# Walking a nanobody across an OmpA-like domain, one mutation at a time

Target, an OmpA-like domain-containing protein from Rhodocyclales: MGRIQLDQLANRIRELNLNVVLAVGHTDRLGSNAYNQRLSERRVAAVKSYLVSQGVEAGRIYTEGRGESQPLTGTACDAIVNRAELIACLQPDRRVEVIALR

Starting binder, a nanobody (VHH): QVQLVESGGGLVQPGGSLRLSCAASGSSSRPLAMGWYRQAPGEQRESVASMLIGNIALYADSVKGRFTISRDNAKNTVALQMNSLKPEDTAVYYCHALDSPRGRPVSYWGQGTQVTVSS

A model of the two together, with the target as the first chain:
């Protein structure tokens, strides 16, 4: 998620006075489970830090890393053997989901 | 895809206690939040307690100090311990789960269980 998207989100959270922000980090299946868990945690922590720097109260933001456990791609990339093509196919799994609630 | 099964409601005198339980099952991903809402006759459904990601519990002001939400990860269940019950706690209590299977929030609801606090 780019800085412009996060700025727009931070503005919406403040303008609508959204009291609960849930952020969940995800990875693709490449790498160990332990590595991916830590990576997903670092990514959501970075997102939280940025939102706080843009004026969102830290106490409204709840984060969790889920590693590779919840892929969006399912089995869609299983037949791909070329590594560069596989990395591109799995891109949707490399994400941070942010949901803001009143 | 998430199916919620509630139990534990009933009739109790003021000052009494009840424990509600809710088990989540189905083929869906792990919810972002699980908790309880309630609705009294003629009233809007209101949040009571929620267990969010990161083991964070949030409570409505009206129940703080009296109600405790807990999660049993081994059974994928959430429970609500309700102490010091008052007549104004009388309502249908609904288990609620929030999930985001494709990045869009989806709410799932149980059938509801009646809690009646009356002498």

All the structures and outcomes below come from computation; nothing here was measured at the bench. Whether any of these designs really binds is unknown.

Residue numbers simply count along each chain as shown, so they won't match standard antibody numbering schemes. OmpA-like domains are best known for binding peptidoglycan, the bacterial cell wall polymer.

The site on the target is a patch of strands with loops at its edge. Its strands offer a greasy surface (V20, L22, V24, I99, L101) beside the aromatic ring of Y62. Around that lie polar and charged residues: H26, T63, E64 and E97 in strands, and R66, S69 and Q70 in loops, where the nonpolar L72 also sits.

In the starting model, all three binder loops take part. In CDR1, R30 forms a salt bridge with the target's E64, and L32 rests against I99. In CDR2, I53 reaches L22, Y62, T63 and E64, the backbone of G54 hydrogen-bonds to E64, and L52 and I56 both touch Y62. In CDR3, P105 covers I99.

Each round makes one mutation in the current lead, which changes only when a mutation is predicted to improve on it.

## 1. S100->T

S100->T, in CDR3, is predicted to be beneficial, and it joins the current lead. The serine makes only slight contact with the target's E97 and I99. The threonine hydrogen-bonds to E97 and packs against I99, while L32 in CDR1 also picks up contact with V24. A likely reason is that threonine keeps the hydroxyl and adds a methyl group, which suits a spot between an acid and a greasy residue.

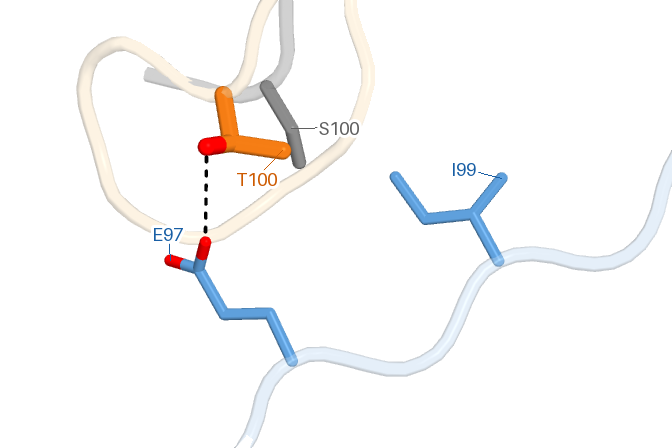
S100->T in close-up, with the old side chain in gray, the new one in orange and target residues E97 and I99 in blue. Throughout, dashed lines are the polar contacts of just the one model drawn; some don't hold up in repeat predictions, and the text doesn't count them.

## 2. L32->R

Putting arginine at position 32 of CDR1 is expected to hurt badly, so the lead keeps L32. That leucine lies against L22, V24 and I99, all nonpolar target residues. With arginine there, the modelled complex no longer settles into an arrangement that can be trusted, so there are no new contacts to read. The probable problem is a charged side chain placed where the target offers mostly grease.

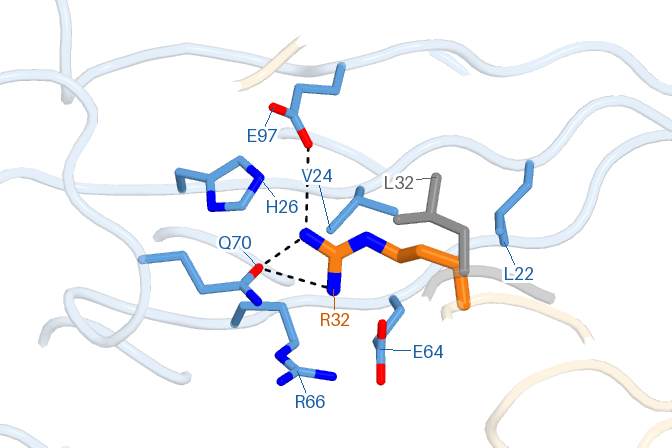
L32->R in close-up, with target residues L22, V24, H26, E64, R66, Q70 and E97.

## 3. R30->Y

R30->Y, also in CDR1, is predicted to be deleterious and is not kept. R30 has mixed surroundings: it forms a salt bridge with the target's E64 but also sits near R66, a like charge. Y30 keeps the backbone hydrogen bond to R66 and still packs against that residue, but it has no charge to offer E64. Losing the salt bridge plausibly costs more than easing the repulsion gains.

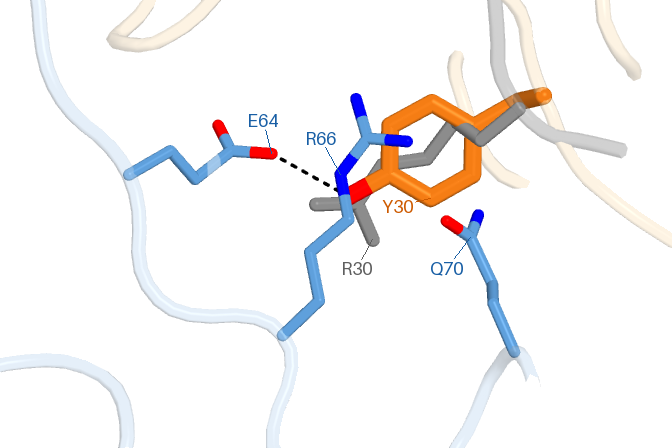
R30->Y in close-up, with target residues E64, R66 and Q70.

## 4. I53->V

In CDR2, I53->V is expected to hurt, and the isoleucine stays. I53 is a hub of the interface, touching L22, V24, Y62, T63 and E64 on the target. Valine still reaches L22, Y62 and E64 but loses V24 and T63. Valine is the same kind of side chain, only one carbon shorter, so the simplest reading is that it fills this spot less completely.

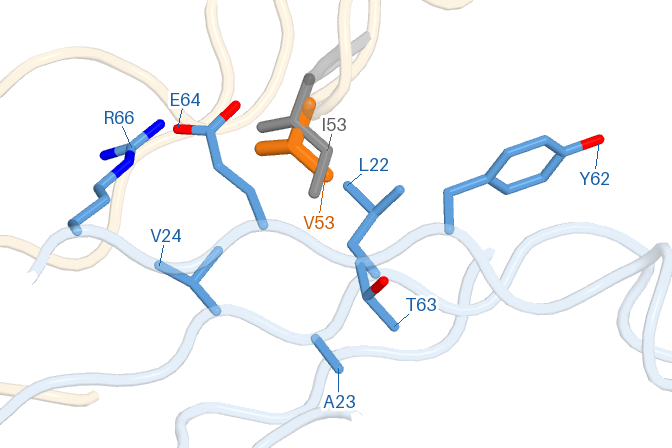
I53->V in close-up, with target residues L22, A23, V24, Y62, T63, E64 and R66.

## 5. G103->R

G103->R, in CDR3, is predicted to be strongly deleterious, and the lead is unchanged. The glycine lies near the target's L72 and E97 with little real contact. An arginine might be hoped to pair with E97, but the model gives no dependable placement for the complex, so no such pairing can be claimed. Bulk is one possible culprit, since a long side chain replaces none at all, though the contacts can't confirm it.

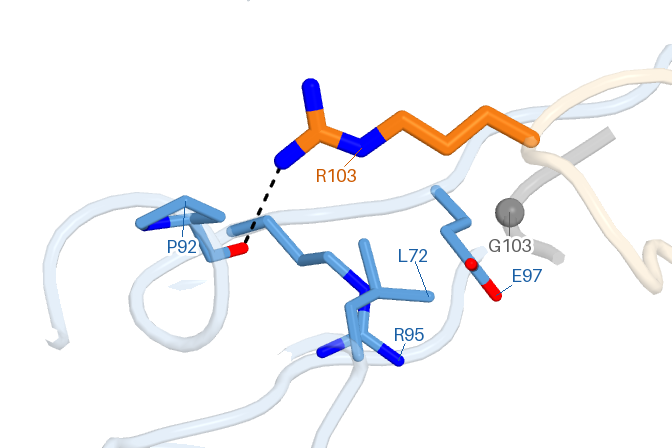
G103->R in close-up, with target residues L72, P92, R95 and E97.

## 6. R102->S

Next door in CDR3, R102->S is predicted to be neutral, and R102 is retained. The arginine only grazes the target's L72, and the serine does the same. Swapping a long, charged side chain for a small polar one changes little here, presumably because neither has much to do with the target.

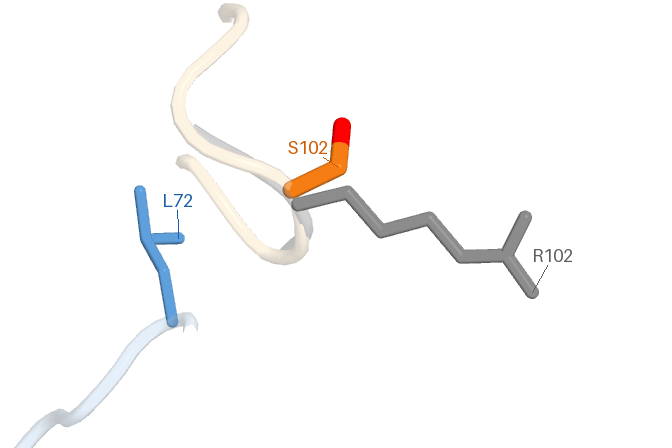
R102->S in close-up, with target residue L72.

## 7. I53->H

Back in CDR2, I53->H is expected to hurt a great deal, and the lead holds on to I53. The isoleucine's contacts are those seen in round 4: L22, V24, Y62, T63 and E64. With histidine, the predicted complex loses any reliable arrangement. Histidine is more polar than isoleucine, which probably makes it a poor replacement beside L22 and V24, even with E64 close by.

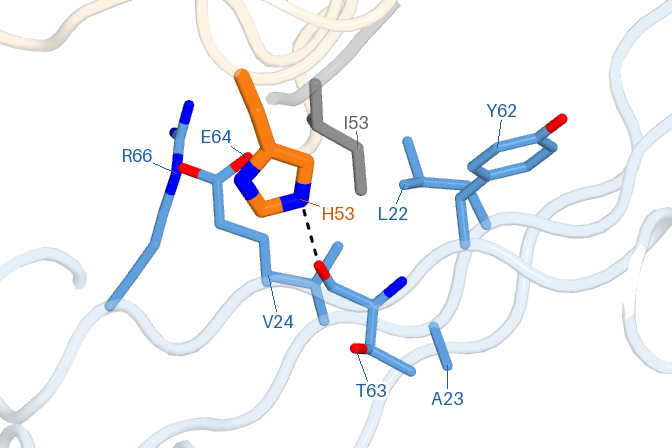
I53->H in close-up, with target residues L22, A23, V24, Y62, T63, E64 and R66.

## 8. I56->S

I56->S, further along CDR2, makes no real difference in the prediction, and I56 stays. The isoleucine packs against the ring of the target's Y62, and the smaller, polar serine is still modelled in contact with it. This hints that the position doesn't depend heavily on a greasy side chain.

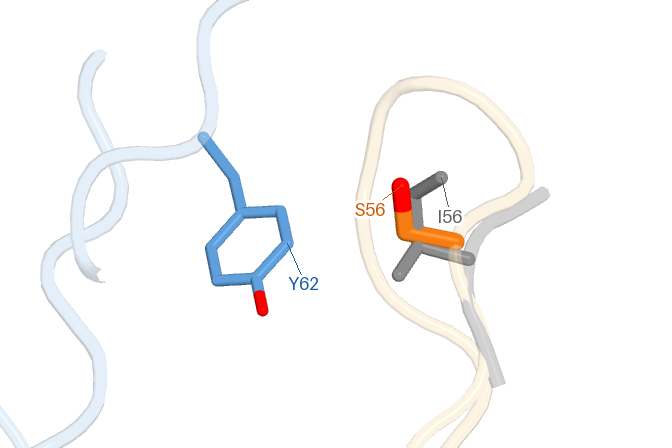
I56->S in close-up, with target residue Y62.

## 9. I56->L

The same position now takes leucine, and I56->L is predicted to be strongly deleterious; it is dropped. I56 touches only Y62 on the target, and with leucine the model yields no placement worth trusting. The contacts don't explain this. Leucine is as greasy as isoleucine and the same size, so neither property accounts for the result.

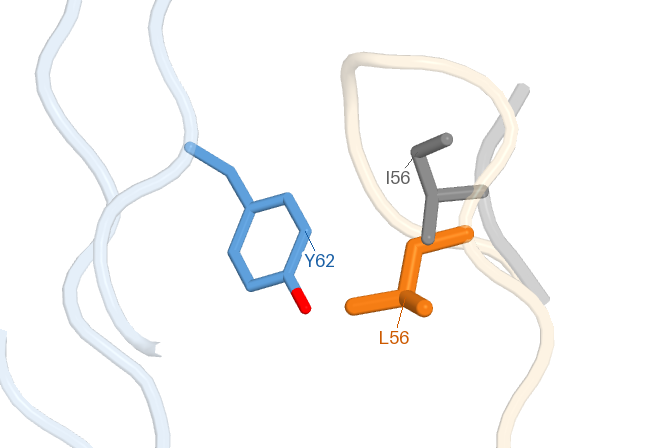
I56->L in close-up, with target residue Y62.

## 10. L32->Y

L32->Y, in CDR1, is expected to help, and Y32 enters the current lead. The leucine it replaces packs on L22, V24 and I99. Tyrosine keeps V24 and I99, gives up L22, and adds packing on R66 and E97 along with hydrogen bonds to H26 and E97. Tyrosine is both aromatic and able to hydrogen-bond, which probably suits a spot where greasy and polar target residues meet. The arginine of round 2 is polar too, but it brings a full charge and no ring.

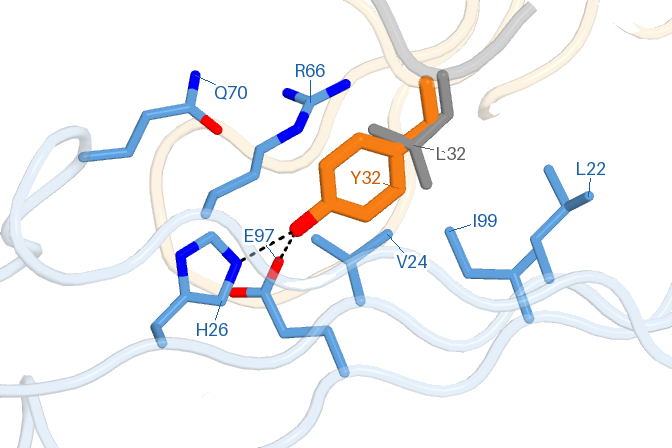
L32->Y in close-up, with target residues L22, V24, H26, R66, Q70, E97 and I99.

## 11. G54->D

G54->D, in CDR2, is predicted to be deleterious, so the glycine remains. The backbone of G54 hydrogen-bonds to the target's E64. With aspartate, that bond is gone and a negative charge sits close to E64, which is negative itself. Repulsion between the two acids is a reasonable explanation.

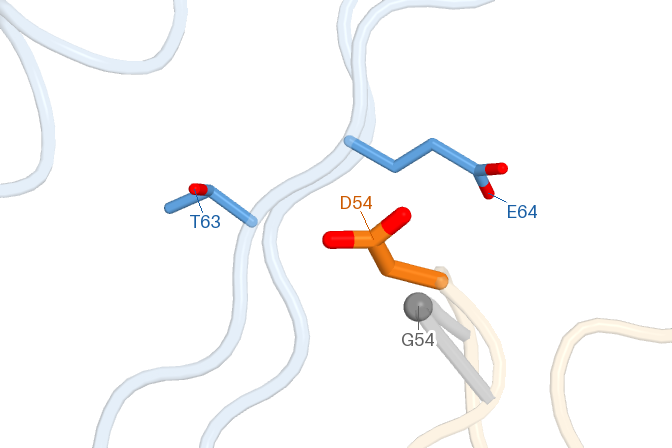
G54->D in close-up, with target residues T63 and E64.

## 12. L52->I

At position 52 of CDR2, L52->I is predicted to be beneficial and becomes part of the lead. Leucine and isoleucine pack on the same target residues, L22 and Y62, so the direct contacts don't account for the gain. What does change is nearby: the binder's L58 now packs on V20. That extra greasy contact may be part of the reason, but the evidence is thin.

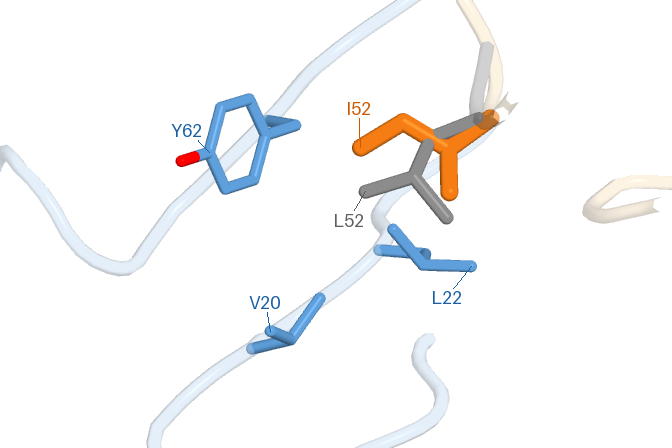
L52->I in close-up, with target residues V20, L22 and Y62.

## 13. T100->S

T100->S returns CDR3 to its original residue, now beside Y32 and I52, and is predicted to be neutral. The lead keeps T100. Threonine hydrogen-bonds to the target's E97 and packs on it; serine keeps the hydrogen bond but loses the packing. The shared hydroxyl may be what counts most here. The result also tempers round 1, because threonine's advantage over serine no longer shows in this newer background.

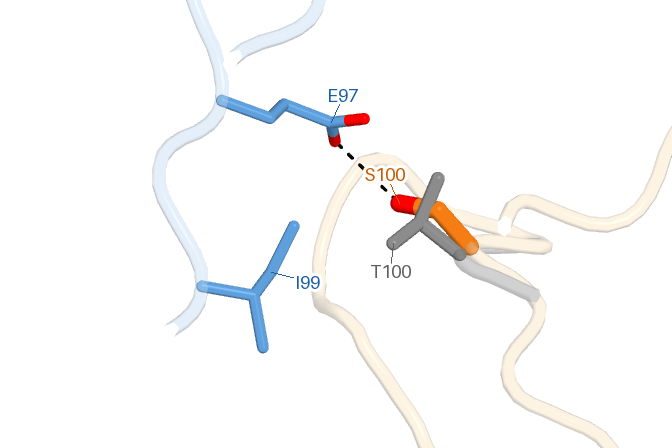
T100->S in close-up, with target residues E97 and I99.

## 14. I53->A

Trimming the CDR2 hub, I53->A is expected to hurt, and I53 is kept. Isoleucine packs on L22, V24, Y62, T63 and E64, whereas alanine has only faint contact with L22, T63 and E64. The neighbors shift too: P31 gains a backbone hydrogen bond to R66 and Y32 packs on L22 and H26, while I52 loses L22. Those gains don't make up the difference in the prediction, probably because alanine is too small to cover the surface isoleucine covers.

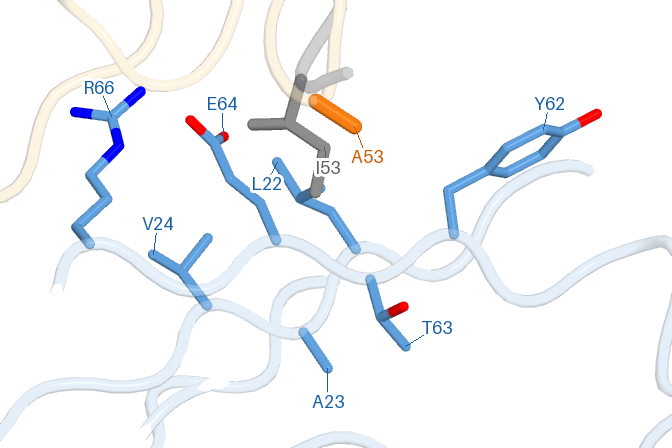
I53->A in close-up, with target residues L22, A23, V24, Y62, T63, E64 and R66.

## 15. I52->Q

I52->Q, in CDR2, is predicted to be strongly deleterious, and the lead keeps I52. The isoleucine packs on L22 and Y62; the glutamine touches Y62 but not L22. The binder also sits differently on the target in this model, so a residue-by-residue comparison goes only so far. A polar side chain is likely a poor match for greasy L22.

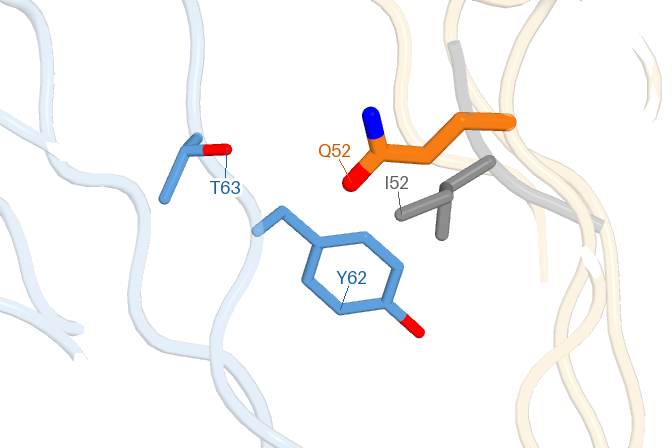
I52->Q in close-up, the old binder laid onto the new pose, with target residues Y62 and T63.

## 16. I56->V

With I56->V in CDR2, the prediction is essentially unchanged, and the lead stays as it is. Both residues pack on the target's Y62. Valine is slightly smaller and just as nonpolar, so a similar result is unsurprising. It joins serine as a tolerated residue here, which leaves the leucine of round 9 as the unexplained exception.

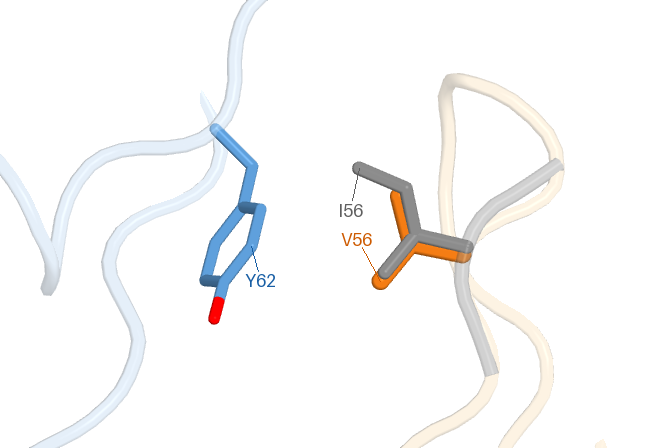
I56->V in close-up, with target residue Y62.

## 17. I53->L

I53->L is predicted to be deleterious, and isoleucine again holds its place in CDR2. Leucine keeps contact with Y62, T63 and E64 but loses L22 and V24, and the neighboring G54 loses its backbone hydrogen bond to E64. The two side chains are equal in size and greasiness, so the difference probably lies in shape: leucine branches at a different point.

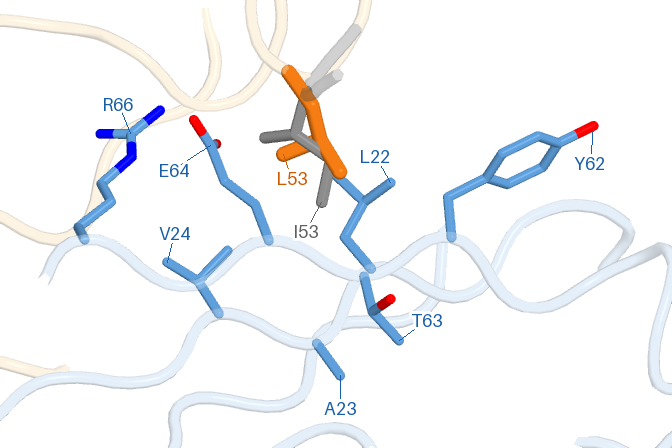
I53->L in close-up, with target residues L22, A23, V24, Y62, T63, E64 and R66.

## 18. G103->S

In CDR3, G103->S is expected to be neutral and is not carried forward. G103 has only marginal contact with the target's L72 and E97. Serine packs on L72 and hydrogen-bonds to E97, yet T100 stops packing on E97. The gain and the loss may roughly cancel. Unlike the arginine of round 5, this small side chain is tolerated.

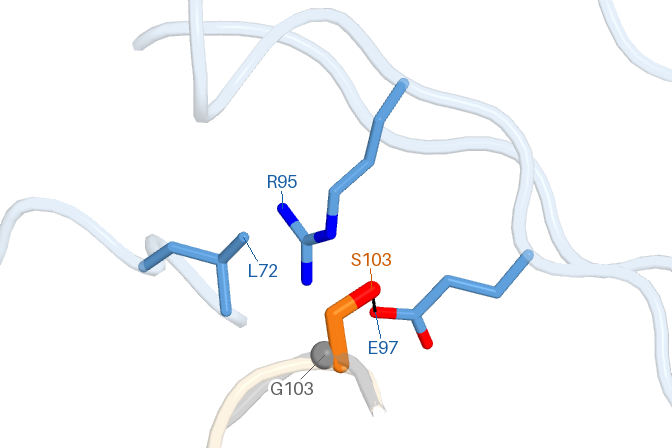
G103->S in close-up, with target residues L72, R95 and E97.

## 19. S29->G

S29->G, in CDR1, is predicted to have no meaningful effect, and S29 stays. Serine and glycine alike come only marginally near the target's Q70. Removing a side chain that does so little at the interface would be expected to change little.

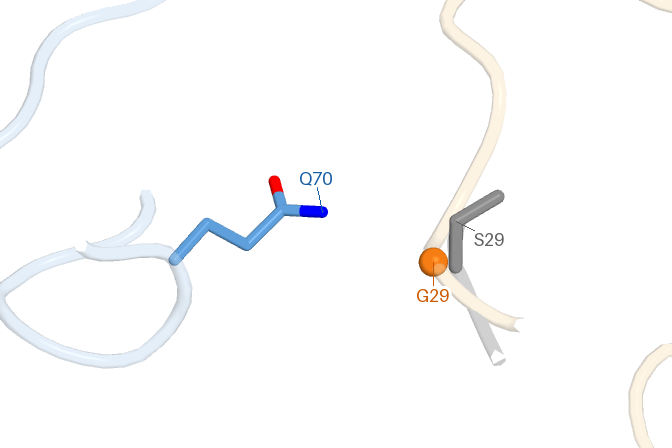
S29->G in close-up, with target residue Q70.

## The final design and what this target wants

The best design overall is the lead from round 12, which carries S100->T, L32->Y and L52->I. It is predicted to be far better than the starting nanobody, and its modelled interface is a confident one.

Final binder: QVQLVESGGGLVQPGGSLRLSCAASGSSSRPYAMGWYRQAPGEQRESVASMIIGNIALYADSVKGRFTISRDNAKNTVALQMNSLKPEDTAVYYCHALDTPRGRPVSYWGQGTQVTVSS

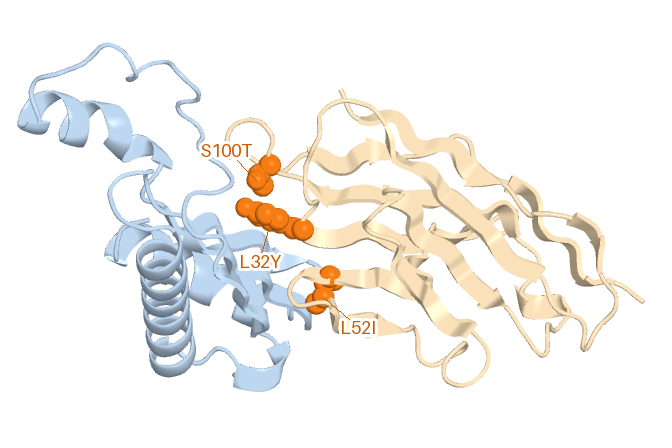
The whole final complex, with the target in pale blue, the binder in pale orange and the side chains that differ from the start as orange spheres.

The predictions favor a binder that covers the greasy strands and meets the polar rim with matching chemistry. Position 53 is the clearest case. It wants isoleucine, which spans L22, V24, Y62, T63 and E64; valine, leucine and alanine are all predicted to be worse, and histidine much worse. Position 52 also wants a nonpolar side chain against L22 and Y62, with isoleucine favored over leucine and glutamine strongly disfavored.

Position 32 favors tyrosine, which can pack on V24 and I99 while hydrogen-bonding to H26 and E97. Leucine is workable there, but arginine is best avoided. At position 100, a small side chain with a hydroxyl suits E97. Threonine is the one carried forward, though its edge over serine is uncertain.

Near E64, avoid adding negative charge: G54 does better than aspartate, and its backbone hydrogen-bonds to that acid. R30 is favored over tyrosine, but the reason is less settled, because its salt bridge with E64 no longer appears in the final model, where it packs on R66 despite the like charge. L58 on V20, L98 on I99 and L101, and P105 on I99 complete the greasy contact, though none of them was mutated.

Elsewhere there is more freedom. Positions 29 and 102 accept the small residues tried. Position 103 accepts glycine or serine but not arginine, and position 56 accepts isoleucine, valine or serine but, for no clear reason, not leucine. Overall, the predictions favor keeping the nonpolar core well filled, matching E97 with hydroxyl groups, and keeping long or charged side chains out of places that have no partner for them.